# Antibody variants against the S1-like domain of chloroplast IF-1

The binder covers a face of β-strands, adjoining loops and a short helix, where exposed hydrophobic side chains lie among several arginines. This surface belongs to the S1-like domain of chloroplastic translation initiation factor IF-1 from Mesembryanthemum crystallinum.

Target: GGSPSVQEQKWIHEGVITESLPNGMFWVKLDNCEDLVLGYISGRIRRSFIRVLPGDRVKIEVSRYDSTRGRITYRLR

Starting antibody Fv: VH: QVQLVQSGAEVKKPGASVKVSCKASGYTDAVEGDNWVRQAPGQGLEWMGDINLDFDSIQYDKKFQGRVTMTRDTSISTAYMELSRLRSDDTAVYYCARLLVDPKTRSVEDVWGQGTTVTVSS VL: DIQMTQSPSFLSASVGDRVTITCRASQGIYKYLAWYQQKPEKAPKRLIYAASKLDSGVPSRFSGSGSGTEFTLTISSLQPEDFATYYCQQNTYISWTFGQGTKLEIK

Backbone model:
């Protein structure tokens, strides 16, 4: 994982969308992690019809149960 | 290798409900997105909705909103689709389809159940 | 909602032929498009996701292209096992819809 502190807390990271997947999922490369994180878009992003595309920078909240996946909460660009 | 096995064919009267099950075998660490799709005789594919409990996400197509409930029992790896207030035009084959995404291997797989025939007739 | 229209609805071809099926979306969907193959009395099988990415185990004679509103599925050299009905499917995270299908039959 890319968590900067205690593993029991949710951690917000920044990364780049590298690939889109069906069902609102994406591969996200975190700024300081070798492996990709499987991200899914938040309800806020869905409701606002914000497009999330490969190359976009995002904030992603990494799951405390599985550091290989997380929730995309904000599109930075 | 994940396989999806659906419950058997059902014959129902108008106004009844049907609950179709879809059991996965071959446990995996993959993130799963369950879709339900139906196909009326001689017609094309019609998406009904999806559920992904890992991401706390449920969506139903407008046509079925209010009549469909999708659930999942992770303890037995089984998804359910229940359709209420059945009409004759609900006669169709109902499919579950599971998108499997493995974060570690990065594999992306699409697995479909064999289908469940639901016949609604008076 | 997003409507998906396939062309042609029916196609007759011979083994070895190159076949192209098109799919048009009523509004832009970027690359949120999949192609499915369905044989009689069988469940659909996804061939392509994200407009152009082959699913695992799908032969390389299948290819997809397009973005926005126009998409194509191409089979470069038809094989006997490719005679089936093909569906495009938009899969934006807002809603999903299938095209009406293209039945590909042996000439």
């Amino acid at each position: 994982g890319g968590s900067p502190s205690v593993q029991e807390q949710k951690w917000i990271h920044e990364g780049v969308i590298t690939e889109s997947l069906p069902n609102g999922m994406f591969w996200v490369k975190l700024d300081n992690c070798e492996d990709l994180v499987l991200g899914y878009i938040s309800g806020r992003i869905r409701r606002s019809f914000i497009r999330v595309l490969p190359g976009d920078r995002v904030k992603i909240e990494v799951s405390r149960y599985d550091s290989t996946r997380g929730r995309i909460t904000y599109r930075l660009r | 290798q994940v396989q999806l096995v659906q419950s058997g064919a059902e014959v129902k009267k108008p106004g009844a409900s049907v609950k179709v099950s879809c059991k996965a075998s071959g446990y995996t660490d993959a993130v799963e997105g369950d879709n339900w799709v139906r196909q009326a005789p001689g017609q094309g594919l019609e998406w009904m909705g999806d559920i992904n409990l890992d991401f706390d996400s449920i969506q139903y197509d407008k046509k079925f909103q209010g009549r469909v409930t999708m659930t999942r029992d992770t303890s037995i790896s089984t998804a359910y689709m229940e359709l209420s207030r059945l009409r004759s035009d609900d006669t169709a084959v109902y499919y579950c389809a599971r998108l499997l995404v493995d974060p570690k291997t990065r594999s992306v797989e699409d697995v479909w159940g064999q289908g469940t025939t639901v016949t609604v007739s008076s | 909602d997003i409507q998906m229209t396939q062309s042609p609805s029916f196609l007759s071809a011979s083994v070895g032929d190159r076949v192209t099926i098109t799919c048009r979306a009523s509004q832009g969907i970027y690359k949120y498009l999949a192609w499915y193959q369905q044989k009689p009395e069988k469940a659909p099988k996804r061939l392509i996701y994200a407009a152009s990415k082959l699913d695992s185990g799908v032969p390389s004679r299948f290819s997809g292209s397009g973005s926005g509103t126009e998409f194509t599925l191409t089979i470069s050299s038809l094989q006997p096992e490719d005679f089936a009905t093909y569906y495009c499917q938009q899969n934006t995270y807002i809603s999903w819809t299938f095209g009406q299908g293209t039945k590909l039959e042996i000439k």

Binder residues are marked heavy or light, and all others belong to the target. Numbering runs sequentially along each chain. Every structure and outcome here reflects a prediction model's view of the interface, with nothing measured at the bench. Each variant is made from, and compared with, the baseline, the best design so far.

## 1. Heavy Val101 to Trp

Heavy Val101, in CDR-H3, rests against Met25, Trp27 and Leu38. The predicted effect of the edit on binding is neutral, and the baseline stays.

The indole reaches Leu21 and Asn23 but leaves Trp27, while heavy Leu99 loses its contacts. Gains and losses may cancel.

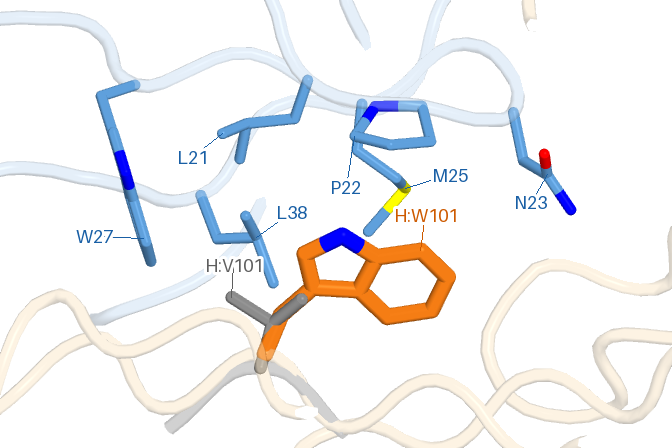
Heavy Val101 (gray) to Trp (orange), with target residues including Met25, Trp27 and Leu38 in blue. Each close-up shows one of several predicted models, with close polar atoms joined by dashes; the discussion ignores those that don't recur across predictions.

## 2. Heavy Val101 to Leu, light Tyr49 to Ile

Heavy Val101 sits on the same hydrophobic patch, and framework residue light Tyr49 touches Pro22. The pair is binding-neutral in the model and is set aside.

Leucine keeps valine's partners and adds Leu21, while isoleucine still meets Pro22. Both sites appear to tolerate other hydrophobic shapes.

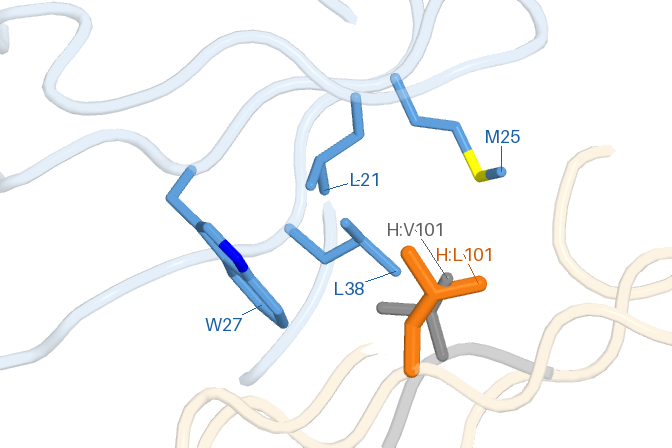
Heavy Val101 to Leu, with Leu21, Met25, Trp27 and Leu38.

## 3. Heavy Gly33 to Asn, light Trp96 to Tyr

Heavy Gly33 in CDR-H1 has no consistent partner, and light Trp96 in CDR-L3 lies against Asn23. Put simply, these edits are predicted to make the binder stick far more tightly. Both enter the baseline.

Both new side chains touch Asn23, which also gains hydrogen bonds from heavy Asn35 and heavy Asp50. A more polar pocket probably suits its amide, though neither edit can be credited alone.

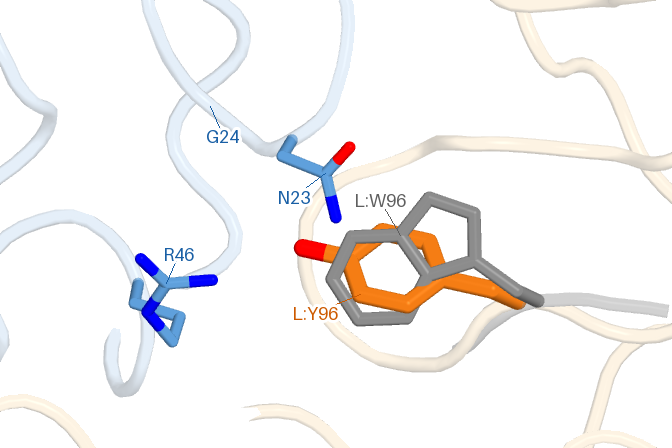
Light Trp96 to Tyr, with Asn23, Gly24 and Arg46.

## 4. Light Tyr32 to Gln, light Ile94 to Gln

Light Tyr32 in CDR-L1 contacts Ser20 and Phe26 and hydrogen-bonds to the Val52 backbone. Light Ile94 in CDR-L3 touches Phe49. Assessed in the model, this variant slightly outperforms the baseline and replaces it.

Light Gln32 only grazes Ser20 and Phe26, light Gln94 keeps Phe49, and the heavy Asp29 backbone gains a hydrogen bond to Arg69. These contacts do not clearly explain the small gain.

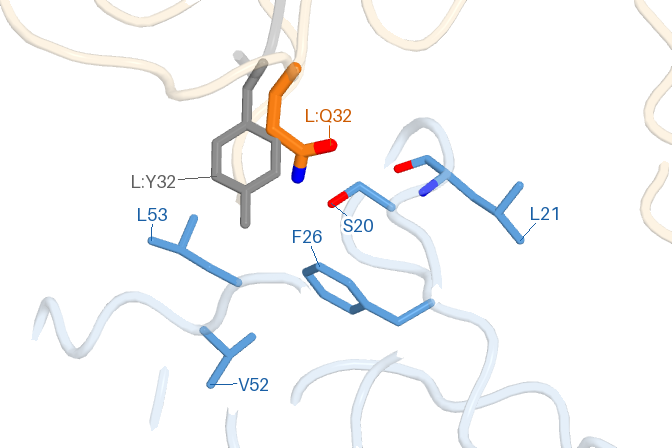
Light Tyr32 to Gln, with Ser20, Phe26 and Val52.

## 5. Light Tyr96 to Ala

In this baseline, light Tyr96 touches only Asn23. The model reports unaltered binding to the target, so tyrosine stays.

Alanine makes no lasting contact, and heavy Asn33 loses its hydrogen bond to Asn23. New salt bridges, heavy Asp56 to Arg71 and heavy Arg106 to the target's Asp35, may compensate.

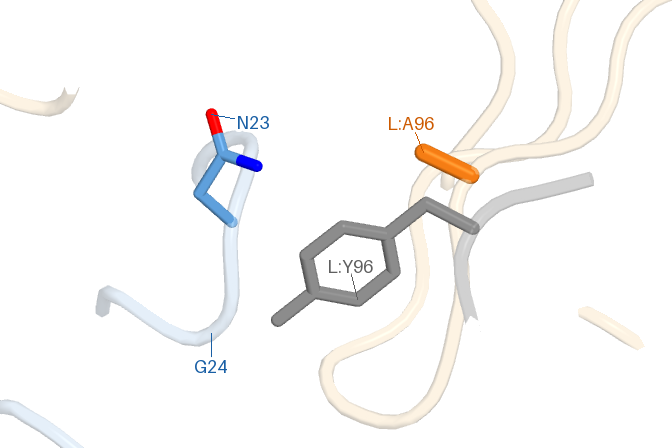
Light Tyr96 to Ala, with Asn23 and Gly24.

## 6. Heavy Gln59 to Trp

Heavy Gln59 in CDR-H2 touches and hydrogen-bonds to Arg46 on the helix. As a result of the edit, predicted affinity increases, and tryptophan joins the baseline.

The indole lies against Arg46 and Arg47, and heavy Asp50 trades its Asn23 hydrogen bond for a salt bridge with Arg46. Broad aromatic rings pair well with arginine, which plausibly explains the gain.

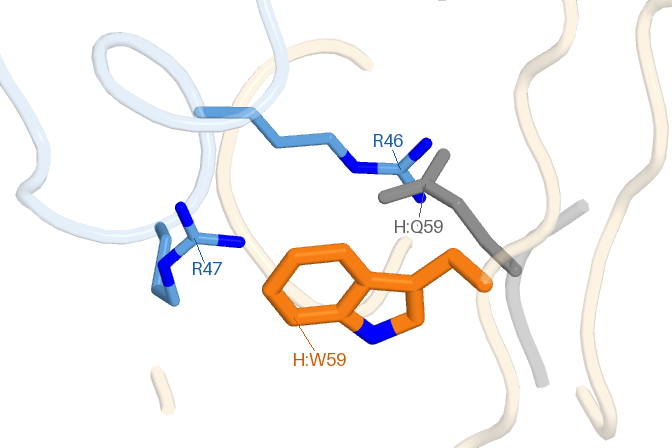
Heavy Gln59 to Trp, with Arg46 and Arg47.

## 7. Heavy Asn33 to Gln

Heavy Asn33 sits against Asn23 and hydrogen-bonds to it. The computed effect of lengthening this side chain is neutral, so asparagine stays.

Glutamine preserves both interactions, touches Met25 and hydrogen-bonds to Tyr40. Either amide seems able to serve Asn23, and the extra reach brings no evident benefit.

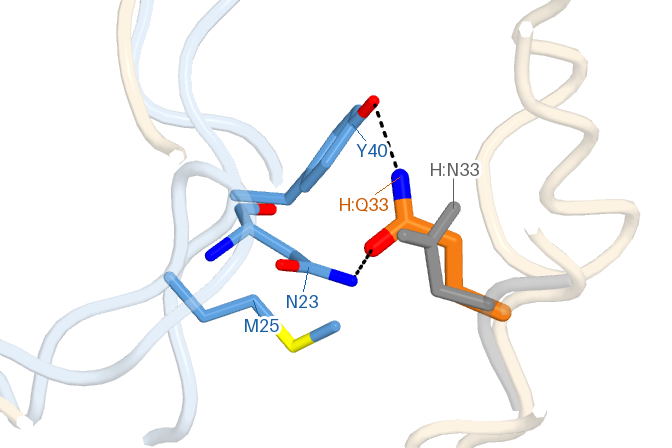
Heavy Asn33 to Gln, with Asn23, Met25 and Tyr40.

## 8. Light Tyr93 to Trp

Light Tyr93 in CDR-L3 nestles among Ile41, Phe49 and Arg51 and hydrogen-bonds to the Val52 backbone. The edit is a slight loss for predicted binding and is dropped.

Tryptophan keeps Phe49 and Arg51 but loses Ile41 and the backbone bond. The slimmer, hydroxyl-bearing ring probably fits better.

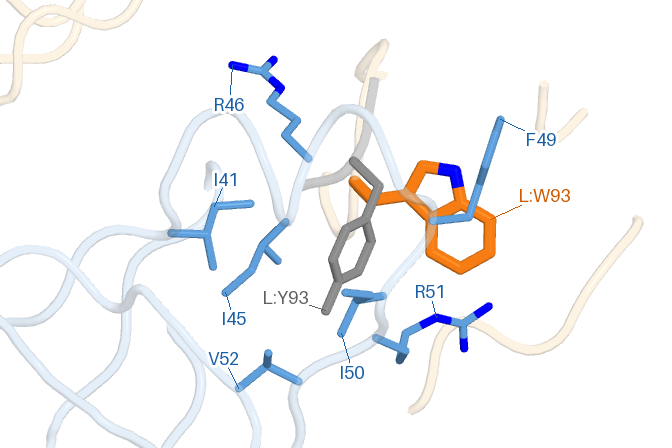
Light Tyr93 to Trp, with Ile41, Phe49, Arg51 and Val52.

## 9. Heavy Ser57 to Asp, light Asn91 to Asp

Heavy Ser57 in CDR-H2 touches and hydrogen-bonds to Tyr40. Light Asn91 in CDR-L3 meets Pro22 and bonds backbone to backbone with Asn23 and Gly24. Put simply, the binder is expected to stick much as before, and neither edit is kept.

Heavy Asp57 retains Tyr40 and adds a salt bridge to Arg71, while light Asp91 engages only Asn23. The binder also shifts, and heavy Val31 loses its packing, possibly offsetting the charge pairing.

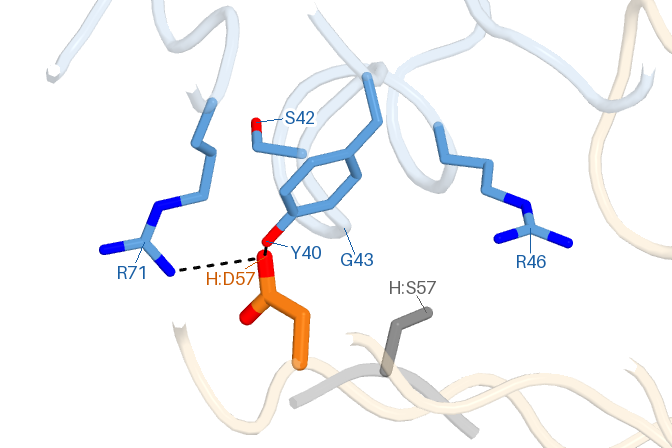
Heavy Ser57 to Asp, with Tyr40 and Arg71.

## 10. Light Gln32 to Ser, light Tyr96 to His

Light Gln32 now hydrogen-bonds to Ser20 and touches Phe26. Light Tyr96 now lies against both Asn23 and Arg46, hydrogen-bonding to the latter. Assessed computationally, the variant underperforms the baseline and is dropped.

Serine falls out of contact. Histidine hydrogen-bonds to Asn23 and Arg46 but no longer packs against the arginine. Shorter reach at either position could be responsible.

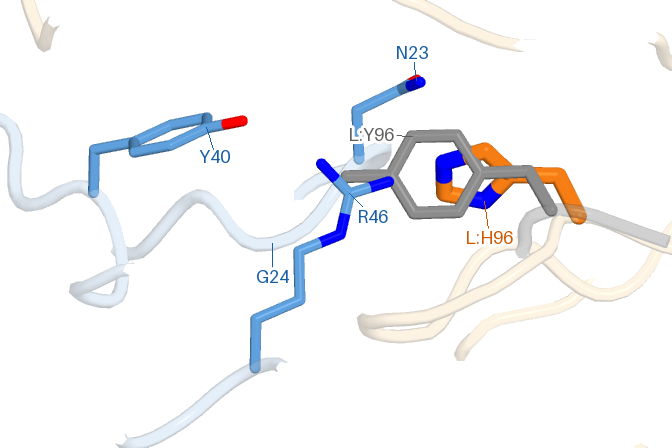
Light Tyr96 to His, with Asn23 and Arg46.

## 11. Light Tyr96 to Trp

This edit restores the starting residue where light Tyr96 spans Asn23 and Arg46. The model reports impaired binding to the target, and tyrosine stays.

Tryptophan touches and hydrogen-bonds to Asn23 but gives up Arg46, and heavy Asn33 loses its own bond to Asn23. The larger ring seems to disturb the pocket without securing the helix.

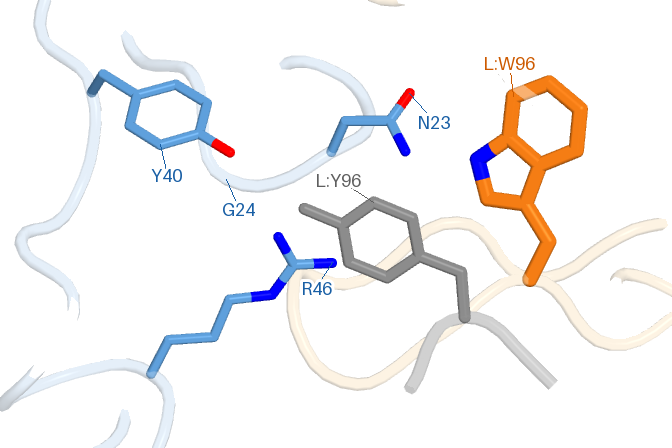
Light Tyr96 to Trp, with Asn23, Tyr40 and Arg46.

## 12. Heavy Phe55 to Ser, light Tyr96 to Gly

Heavy Phe55 in CDR-H2 covers Tyr40, Arg69, Gly70 and Arg71, while light Tyr96 holds Asn23 and Arg46. As a result of the edits, modelled affinity decreases, and both are discarded.

Serine keeps Tyr40 and forms a backbone hydrogen bond with Gly43, glycine has no stable partner, and the heavy Asp54 salt bridge to Arg69 breaks. Lost aromatic surface is the likely cost, though each ring's share is unknown.

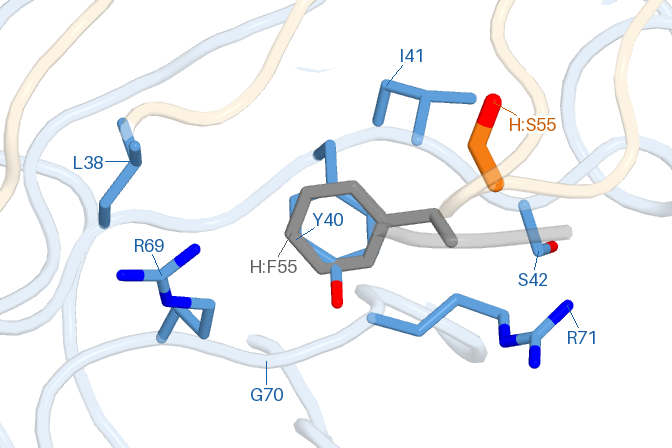
Heavy Phe55 to Ser, with Tyr40, Arg69, Gly70 and Arg71.

## 13. Light Tyr96 to Pro

Light Tyr96, against Asn23 and Arg46, is edited alone. The predicted effect on binding is detrimental, so the baseline stands.

Proline holds neither partner, and the heavy Asn33 hydrogen bond to Asn23 disappears. Alanine is tolerated in variant 5, where tyrosine has no Arg46 contact to lose, so that contact may be the difference. Proline's rigid backbone could also contribute.

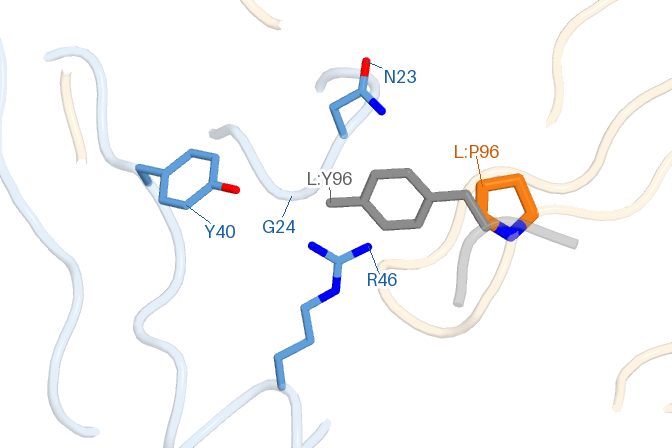
Light Tyr96 to Pro, with Asn23, Gly24 and Arg46.

## 14. Heavy Trp59 to Gln, light Tyr96 to Ser

Heavy Trp59 rests on Arg46 and Arg47, and light Tyr96 on Asn23 and Arg46. The pair is a loss for predicted binding and is not kept.

Glutamine hydrogen-bonds to Arg46, but serine finds no regular partner and the heavy Asp50 salt bridge goes. Together, the edits probably leave the helix poorly held.

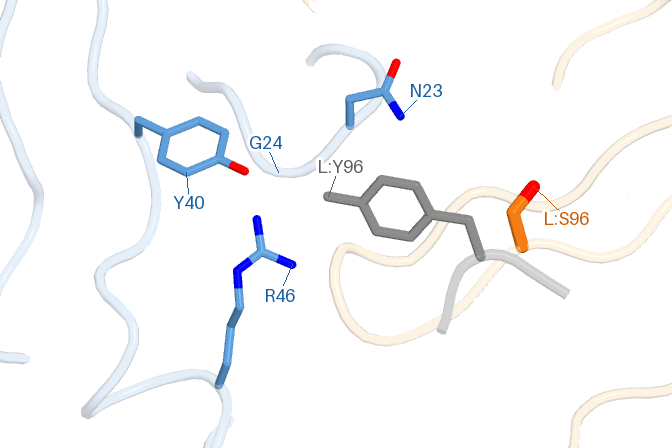
Light Tyr96 to Ser, with Asn23 and Arg46.

## 15. Light Gln32 to Trp, light Tyr93 to Asn

Light Gln32 engages Ser20 and Phe26, and light Tyr93 meets Ile41, Phe49, Arg51 and the Val52 backbone. Put simply, the model suggests this binder probably sticks less tightly, and the baseline stays.

Tryptophan keeps glutamine's partners and adds Arg51, Val52 and Leu53. Asparagine turns to Arg46 and the backbones of Ile45 and Ile50. Losing the tyrosine's packing may outweigh these additions, but the two edits cannot be separated.

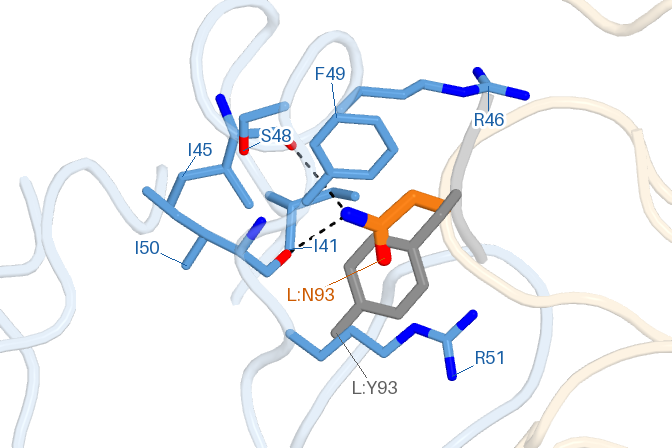
Light Tyr93 to Asn, with Ile41, Ile45, Arg46, Phe49 and Ile50.

## The best design

Variant 6 is the best overall: VH: QVQLVQSGAEVKKPGASVKVSCKASGYTDAVENDNWVRQAPGQGLEWMGDINLDFDSIWYDKKFQGRVTMTRDTSISTAYMELSRLRSDDTAVYYCARLLVDPKTRSVEDVWGQGTTVTVSS VL: DIQMTQSPSFLSASVGDRVTITCRASQGIYKQLAWYQQKPEKAPKRLIYAASKLDSGVPSRFSGSGSGTEFTLTISSLQPEDFATYYCQQNTYQSYTFGQGTKLEIK

It carries heavy Gly33 to Asn, heavy Gln59 to Trp, light Tyr32 to Gln, light Ile94 to Gln and light Trp96 to Tyr. Its predicted binding is far better than the start's, and its interface is modelled with confidence.

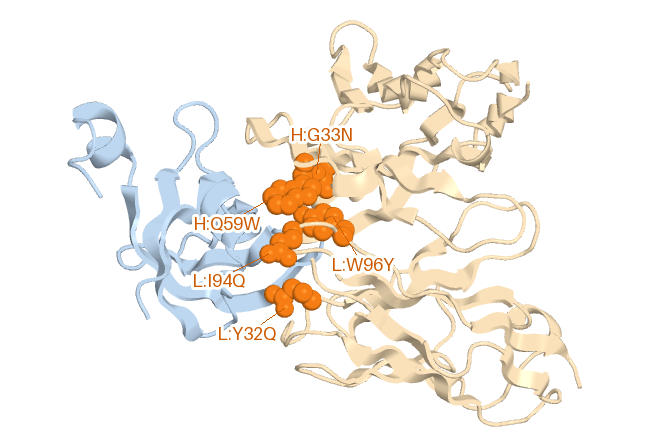
The final complex, with the target pale blue, the binder pale orange and side chains that differ from the start as orange spheres.

## What this target wants

The predictions favor a binder that encloses both Asn23 and Arg46. That means an amide at heavy 33 for Asn23, tryptophan at heavy 59 against the helix arginines, and tyrosine at light 96 spanning the two sites. Tyrosine at light 93 suits the loop around Phe49, and glutamines at light 32 and light 94 are slightly favored as a pair.

Across the strands, the models place heavy Phe55 against Tyr40 and Arg69, and a hydrophobic residue at heavy 101 against Met25 and Leu38, where valine is enough. Heavy Asp50, heavy Asp54 and light Lys53 supply salt bridges to Arg46, Arg69 and Glu19, respectively.

The predictions argue against replacing light Tyr96 once it reaches Arg46 and, more mildly, against enlarging light Tyr93. Removing the ring at heavy 55 or light 93 looks risky, though each is tested only alongside another edit. Extra bulk at heavy 101, or aspartates added together at heavy 57 and light 91, brings no predicted gain, apparently because new contacts displace existing ones.